# Designing an antibody Fv against a Bacillota protein of the thermophilic glucose-6-phosphate isomerase and related metalloenzymes group

Target sequence, possibly one domain of the protein: MIKKKSDLFIEDGNLRNGKGNVKREHIIKGDEFKGKGKLFAKITIPKGNSIGMHDHTEDFEVYYILRGTGQVLDNGDLIQVNEGDVIYTADGNEHYIENIGNEDLELIALVLYE

Starting Fv, with heavy (H:) and light (L:) chains each numbered sequentially: VH: QVQLQESGPGLVKPSETLSLTCTVSGFSVSKYHLHWVRQAPGKGLEWLGVIKRGGITYYNTPFTSRLTISVDTSKNQFSLKLSSVTAADTAVYYCARKESNGRMHWGQGTLVTVSS VL: EIVLTQSPDFQSVTPKEKVTITCRASQSVFFLVHWYQQKPDQSPKLLIKHANELMSGIPSRFSGSGSGTDFTLTINSLEAEDAATYYCQQYLNGQYTFGQGTKLEIK

A model of the two together, with the target as the first chain:
Amino acid sequence: MIKKKSDLFIEDGNLRNGKGNVKREHIIKGDEFKGKGKLFAKITIPKGNSIGMHDHTEDFEVYYILRGTGQVLDNGDLIQVNEGDVIYTADGNEHYIENIGNEDLELIALVLYE
Amino acid sequence: QVQLQESGPGLVKPSETLSLTCTVSGFSVSKYHLHWVRQAPGKGLEWLGVIKRGGITYYNTPFTSRLTISVDTSKNQFSLKLSSVTAADTAVYYCARKESNGRMHWGQGTLVTVSS
Amino acid sequence: EIVLTQSPDFQSVTPKEKVTITCRASQSVFFLVHWYQQKPDQSPKLLIKHANELMSGIPSRFSGSGSGTDFTLTINSLEAEDAATYYCQQYLNGQYTFGQGTKLEIK
């Protein structure tokens, strides 16, 4: 199966009670995960917007930064992230990411079940 | 099912080391962030420190030179050592685990009195 | 070192009144503030996480607000069972600090 970019399912909205809205372009969704995960998407976070703080207990999440500058609160630890950086969150830990740069913050997000 | 229980001497002499053990059931000490908190009689809560999953420790600033928190995976326990105690260290000591929804699962607490 | 200062230290309140407890941080802690309730001889109970997220099972009369340095816990229409000591806690950069506590008693 080939998905063209123009046919990808796109959600735009507030995510995890963060600041403003973010865009999620779903790479795969629903039954395409075959029960193994719940998110594989390119996420675009406009300037000053964020994905709100949340935890991962029976799953884990990876952010791979494609472009821009983010500020991460990783279970209370404050860290700046840039292109090529990876944020891995599992085991009851929580994370928050905000775009602190002047351009869109773009990342790949992956959530798989344990 | 998740349970935490503090144990150790109820009385410690000044200048000695206070040692407590938290024995847990229903989970592995190696997979969670584990805290020690104390409360002096009639006083407020005071966070002492955390040992994070992976073994990194964070201690409350006033205790940095006196406090050690460690994990014994083979016994499924974690421990507190506080050196050079004074009467100001008399308190109920709690061990706790952070839960997935942000709640803490607390032990019962154990009173330690520092007195000669 | 981050210091949390609560106000008031103590308040005697009438049932059904609105109660406001404040917590001021010595520097910005973003939204990394929790509110706990502790009744005598009990372990603390988490009411609100991340400044404003009400925990499941906590009555809707409790609410939280604030960010940065100034945080508020509000109890709308106080009930007798709400007599307890309340603590704010922050956890920026792995430092979990409690405020000194606010004791509420029923008149």

All structures and binding outcomes here are computed predictions, not measurements.

## The heavy and light CDR3 loops

Trial 1. Judge the H:K98→E variant: does predicted binding drop?

Result: No, it holds about steady, and the starting design remains the baseline. The lysine grazes target G92 and E94, whereas glutamate finds no lasting partner. The pose shifts, parting H:R53 from target D91 and bringing L:L32 against target G76, so gains may offset losses.

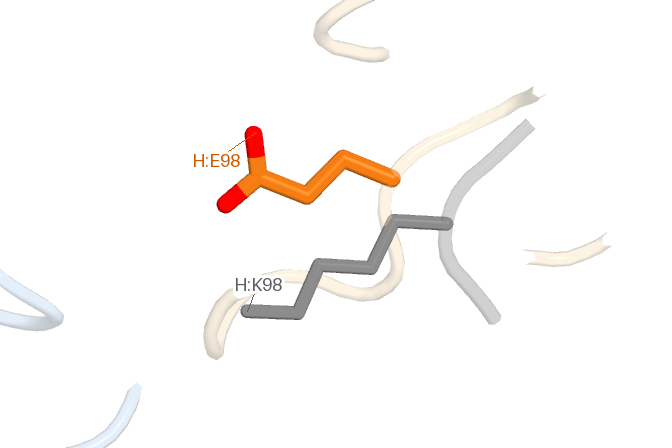
H:K98→E, with the old binder laid onto the new pose, the old side chain gray and the new orange; target residues, blue in close-ups, are too distant to appear. Here and below, any dashes link polar atoms that lie close in one sampled model; the text goes by what most predictions agree on, which may be fewer bonds.

Trial 2. Does L:G94→N make the Fv a weaker predicted binder?

Result: No, a stronger one, and the change enters the baseline. Glycine has no stable contact, while asparagine just reaches target N75. A small amide plausibly suits this polar loop, though so faint a contact explains little.

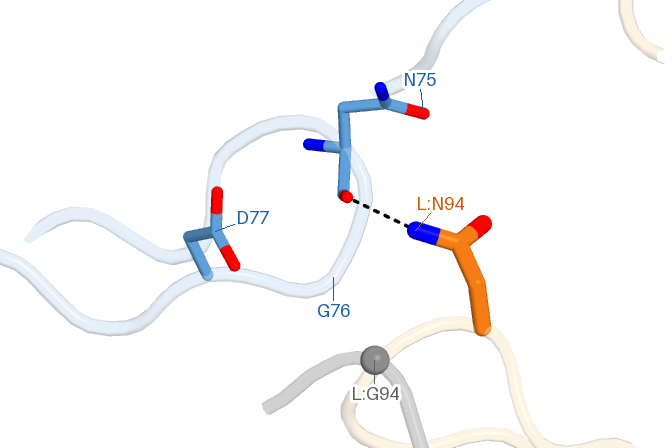
L:G94→N beside target N75, G76 and D77.

Trial 3. Does L:N94→L strengthen modelled binding?

Result: No, it gets weaker, so asparagine stays. Leucine brushes target D77 as well as N75, but its side chain cannot hydrogen-bond to either. Elsewhere, the H:K98 salt bridge to target D55 disappears, along with contacts to target T57 and N17.

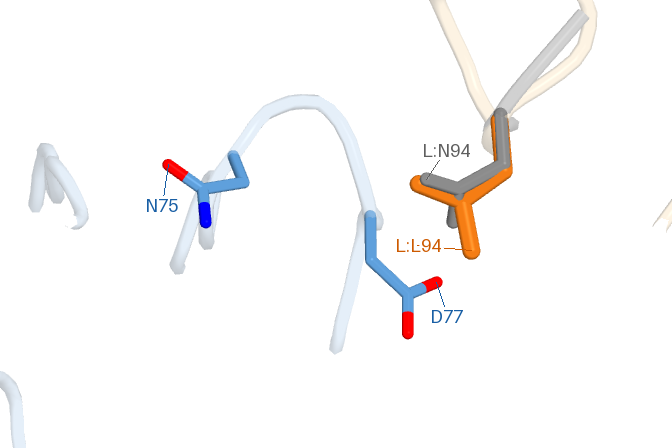
L:N94→L near target N75 and D77, with the old binder laid onto the new pose.

## CDR-L1 and the other loops around target M53

Trial 4. Is predicted complex formation favoured or disfavoured by L:F31→Y?

Result: Disfavoured, and the baseline stands. This CDR-L1 phenylalanine rests against target M53, L73 and Y96. Tyrosine adds a hydrogen bond to the M53 backbone but loses L73, suggesting that nonpolar packing is worth more here than the added bond.

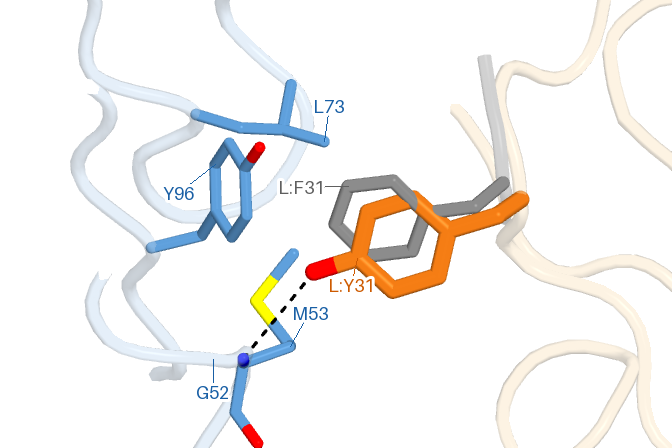
L:F31→Y among target G52, M53, L73 and Y96.

Trial 5. Can you tell whether L:L32→K + L:N94→D damages the interface?

Result: Yes, predicted binding suffers greatly, and neither change is kept. In the baseline, L:L32 lightly touches target M53 and L:N94 skims target N75, but the variant cannot be placed reliably. Lysine near a hydrophobic patch could be responsible, as could aspartate near the acidic target D77.

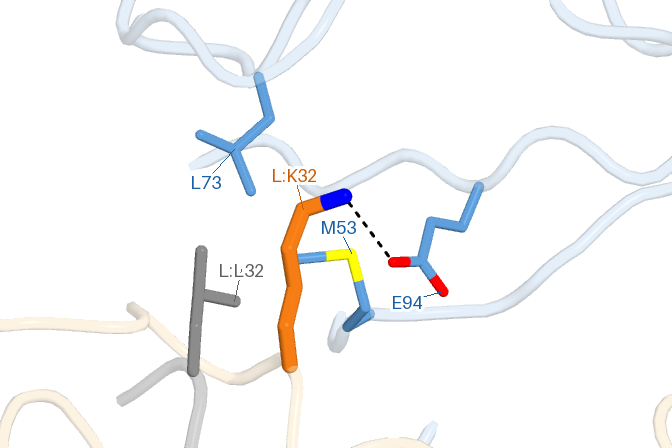
L:L32→K with target M53, L73 and E94.

Trial 6. Judge H:G102→M + L:L92→F: does computed binding drop?

Result: No, it climbs, and both changes join the baseline. Where glycine had no steady contact, the CDR-H3 methionine lies against target D55 and E94 and hydrogen-bonds to D55 through its backbone. The neighbouring H:N101 backbone also bonds to D55. In CDR-L3, phenylalanine turns a glancing contact with target G76 into packing. Either larger side chain may help by filling space.

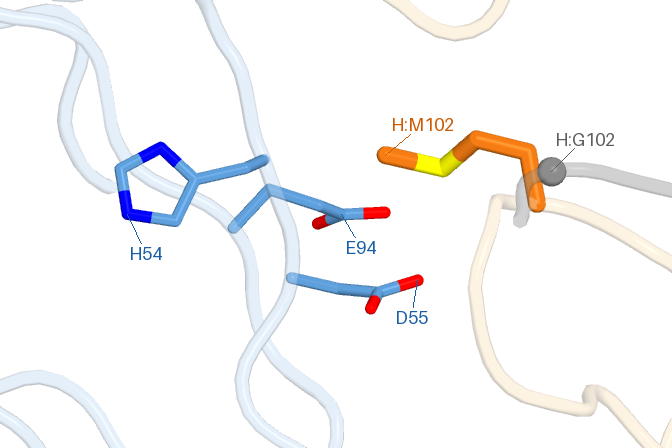
H:G102→M beside target H54, D55 and E94.

Trial 7. Does L:F31→I + L:E53→S make the Fv a weaker predicted binder?

Result: Yes, weaker, so the pair is dropped. Isoleucine only grazes target M53, giving up the ring's packing against M53, L73 and Y96. In CDR-L2, serine replaces packing against target N17 with a hydrogen bond. The missing ring is the likelier cause, though the changes are not separated.

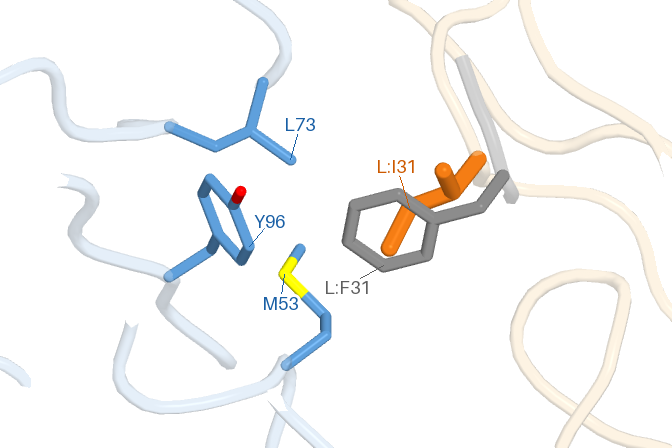
L:F31→I with target M53, L73 and Y96.

## The heavy chain and the target's acidic residues

Trial 8. Does H:N101→D + L:N93→R strengthen predicted binding?

Result: No, it stays about the same, and the baseline is unchanged. H:D101 keeps the backbone hydrogen bond to target D55, although it brings a like charge close. L:R93 still brushes target G76 but leaves N75, which gains a hydrogen bond from H:K52. A bond made through the backbone may explain why H:101 tolerates a new side chain.

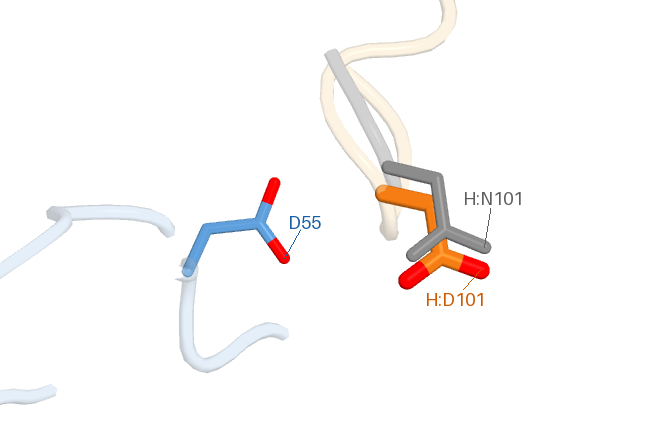
H:N101→D next to target D55.

Trial 9. Is modelled complex formation favoured or disfavoured by H:R53→Y + L:N52→Y?

Result: Disfavoured, and neither is carried forward. In CDR-H2, tyrosine still lies against target D91 but cannot reproduce arginine's salt bridges to D91 and E114. In CDR-L2, L:Y52 hydrogen-bonds to the backbone of target N17, a residue the asparagine also bonded to. Losing the positive charge is a plausible cost.

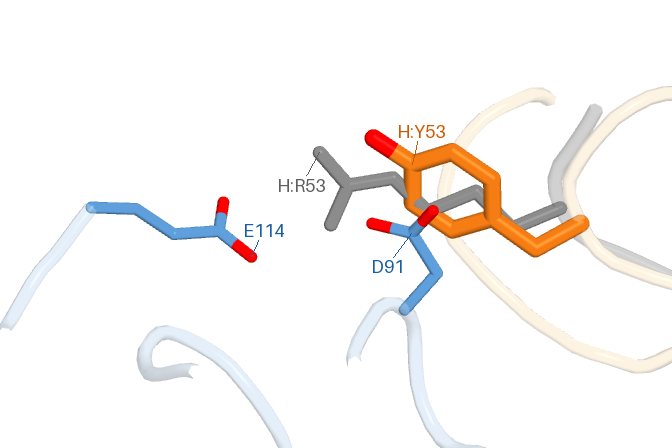
H:R53→Y with target D91 and E114.

Trial 10. Would you expect H:H33→S + H:M102→V to damage the interface?

Result: Yes, binding is predicted to suffer, so the baseline stays. The CDR-H1 histidine packs against target G92 and hydrogen-bonds to N93 and the D91 backbone, and the shorter serine keeps none of this. Valine retains the backbone bond to target D55 and the packing against E94, but no longer packs against D55. Either loss of reach could matter.

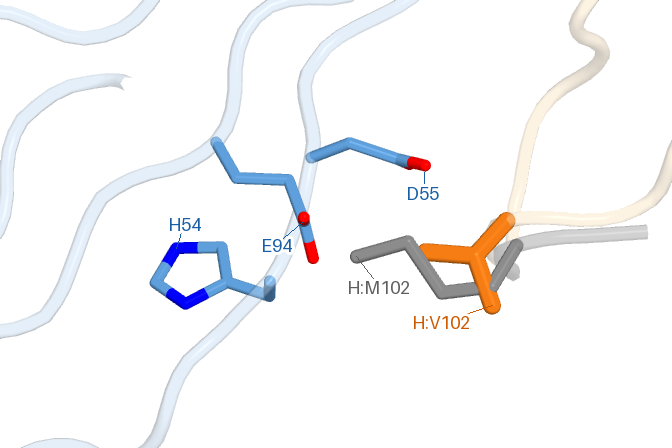
H:M102→V beside target H54, D55 and E94.

Trial 11. Judge the H:R53→L variant: does predicted binding drop?

Result: Yes, it drops, and arginine is retained. Like tyrosine, leucine preserves packing against target D91 while losing the salt bridges to D91 and E114. This single change supports a role for positive charge, although the shifted pose of trial 1 loses the D91 bridge without a net penalty.

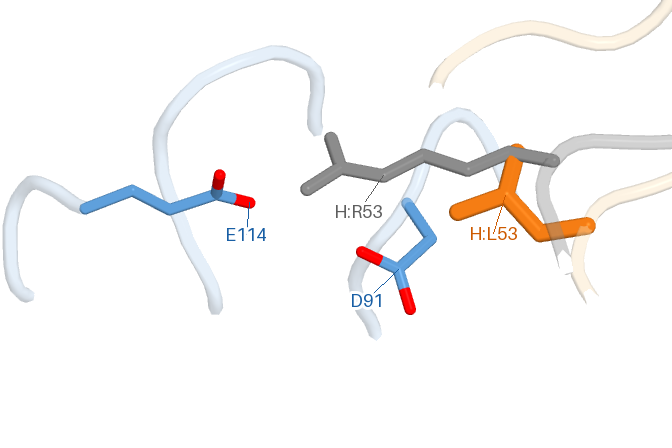
H:R53→L with target D91 and E114.

## The light chain's aromatic residues and CDR-L3

Trial 12. Does L:F31→K make the Fv a weaker predicted binder?

Result: Yes, far weaker, and phenylalanine stays. No reliable pose emerges, so the new contacts are unknown. The patch formed by target M53, L73 and Y96 probably offers little compensation for burying a charge where the ring sat.

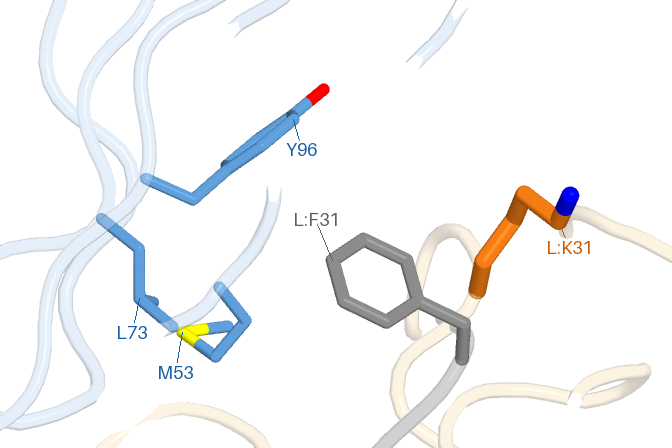
L:F31→K with target M53, L73 and Y96.

Trial 13. Does L:H50→W + L:Q95→I strengthen computed binding?

Result: Yes, greatly, and this becomes the baseline. The CDR-L2 histidine packs only against target M53, whereas the broader tryptophan spans M53, H54 and E94. Nearby, L:L32 settles against target G76 and L:E53 hydrogen-bonds to target N17, though some contacts elsewhere are lost. Neither residue at L:95 touches the target steadily. That points toward tryptophan, but an indirect contribution from isoleucine remains possible.

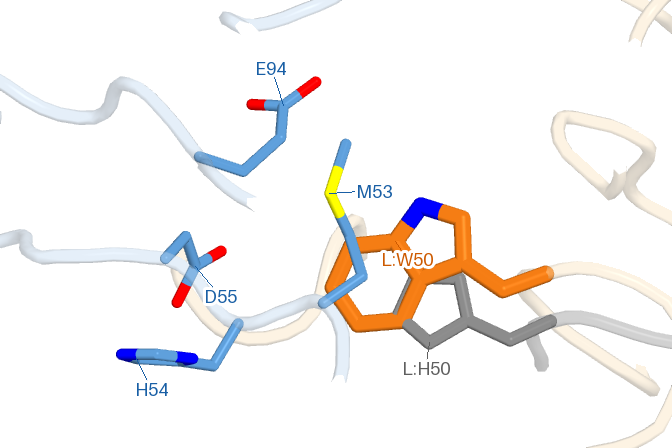
L:H50→W among target M53, H54, D55 and E94.

Trial 14. Is predicted complex formation favoured or disfavoured by L:N94→G?

Result: Disfavoured, so the baseline keeps asparagine. By now L:N94 rests against target G76 and hydrogen-bonds to its backbone and to D77. Glycine manages only a backbone bond with target N75. In agreement with trial 2, this loop appears to reward a polar side chain that can reach it.

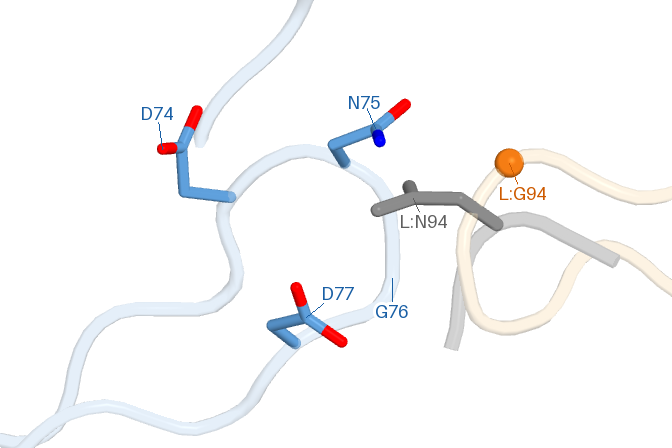
L:N94→G beside target D74, N75, G76 and D77.

Trial 15. Can you tell whether L:W50→H + L:F92→L damages the interface?

Result: Yes, modelled binding suffers heavily, and both reversions are discarded. Histidine keeps target M53 and hydrogen-bonds to E94, but loses the packing against H54 and E94. Leucine sits against target G76, whereas phenylalanine now reaches L78. Because L:I95 is still present, one or both large rings appear important.

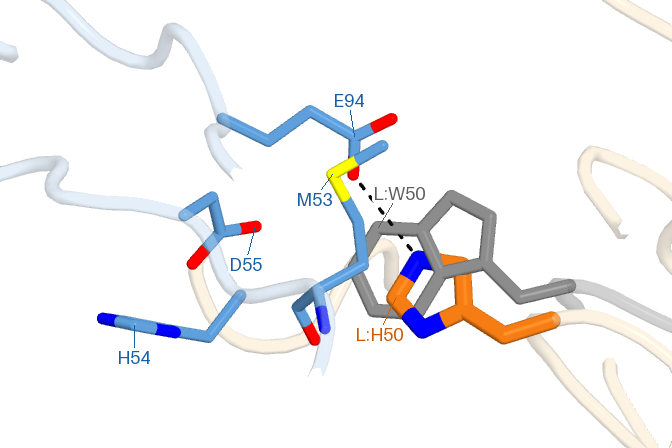
L:W50→H among target M53, H54, D55 and E94.

Trial 16. Judge H:K98→H + L:N94→T: does predicted binding drop?

Result: Yes, sharply, and the baseline holds. Histidine loses the lysine's salt bridge to target D55 and its hydrogen bond to the G92 backbone. Threonine still bonds to target D77 but lets go of G76. Replacing H:K98 is tolerated in trial 1, where its contacts are faint, so either it matters more in this baseline or threonine carries much of the cost.

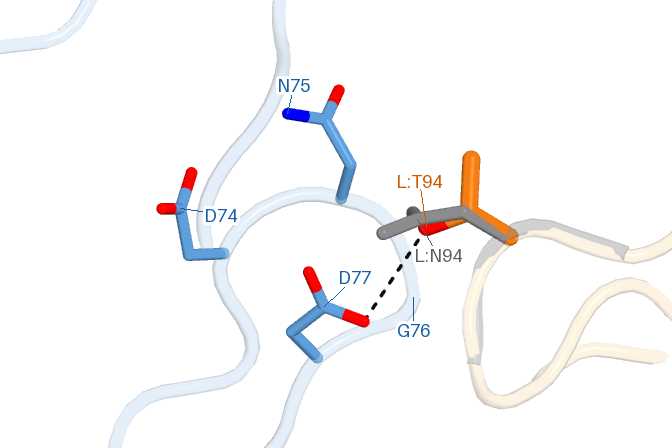
L:N94→T beside target D74, N75, G76 and D77.

Trial 17. Does L:E53→Y + L:Y91→H make the Fv a weaker predicted binder?

Result: Yes, much weaker, and neither change is adopted. L:Y53 keeps the packing against target N17 but not glutamate's hydrogen bond. In CDR-L3, the smaller L:H91 holds on to target E94 but no longer covers N75 and G76. H:M102 also loses its packing against E94. The cost cannot be assigned to either change alone.

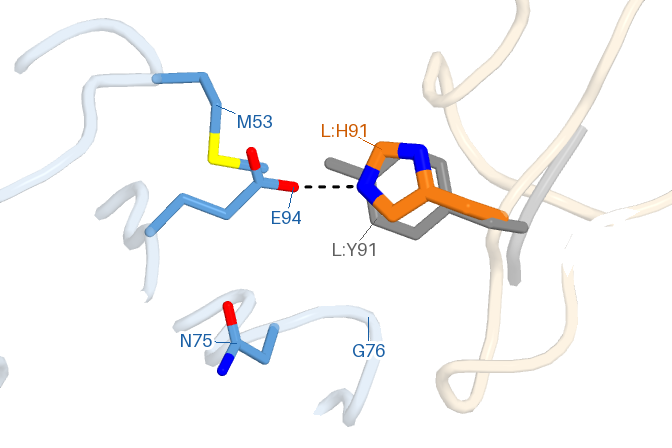
L:Y91→H with target M53, N75, G76 and E94.

## The whole interface

The best design is the baseline from trial 13, predicted to bind far better than the start. It carries H:G102→M + L:H50→W + L:L92→F + L:G94→N + L:Q95→I.

Final sequence: VH: QVQLQESGPGLVKPSETLSLTCTVSGFSVSKYHLHWVRQAPGKGLEWLGVIKRGGITYYNTPFTSRLTISVDTSKNQFSLKLSSVTAADTAVYYCARKESNMRMHWGQGTLVTVSS VL: EIVLTQSPDFQSVTPKEKVTITCRASQSVFFLVHWYQQKPDQSPKLLIKWANELMSGIPSRFSGSGSGTDFTLTINSLEAEDAATYYCQQYFNNIYTFGQGTKLEIK

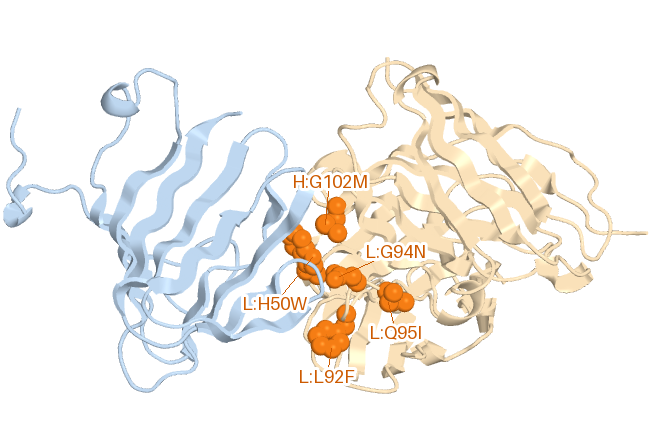
The final complex, with the target pale blue, the binder pale orange and side chains that differ from the start as orange spheres.

The predictions favour aromatic packing from the light chain. Phenylalanine at L:31 suits target M53, L73 and Y96. Paired changes also support tryptophan at L:50 across target M53, H54 and E94, tyrosine at L:91 against N75, G76 and E94, and phenylalanine at L:92 against L78.

Around these rings they favour matched polar groups: asparagine at L:94 for target G76 and D77, and arginine at H:53 for target D91 and E114. Less directly, they support histidine at H:33 beside target D91 to N93, lysine at H:98 for D55, and methionine at H:102 against E94.

They argue against adding a charge or hydroxyl at L:31, removing the charge at H:53, putting glycine or leucine at L:94, and shrinking the large light-chain rings. A new hydrogen bond that comes at the expense of ring packing is generally predicted to be a poor trade on this target.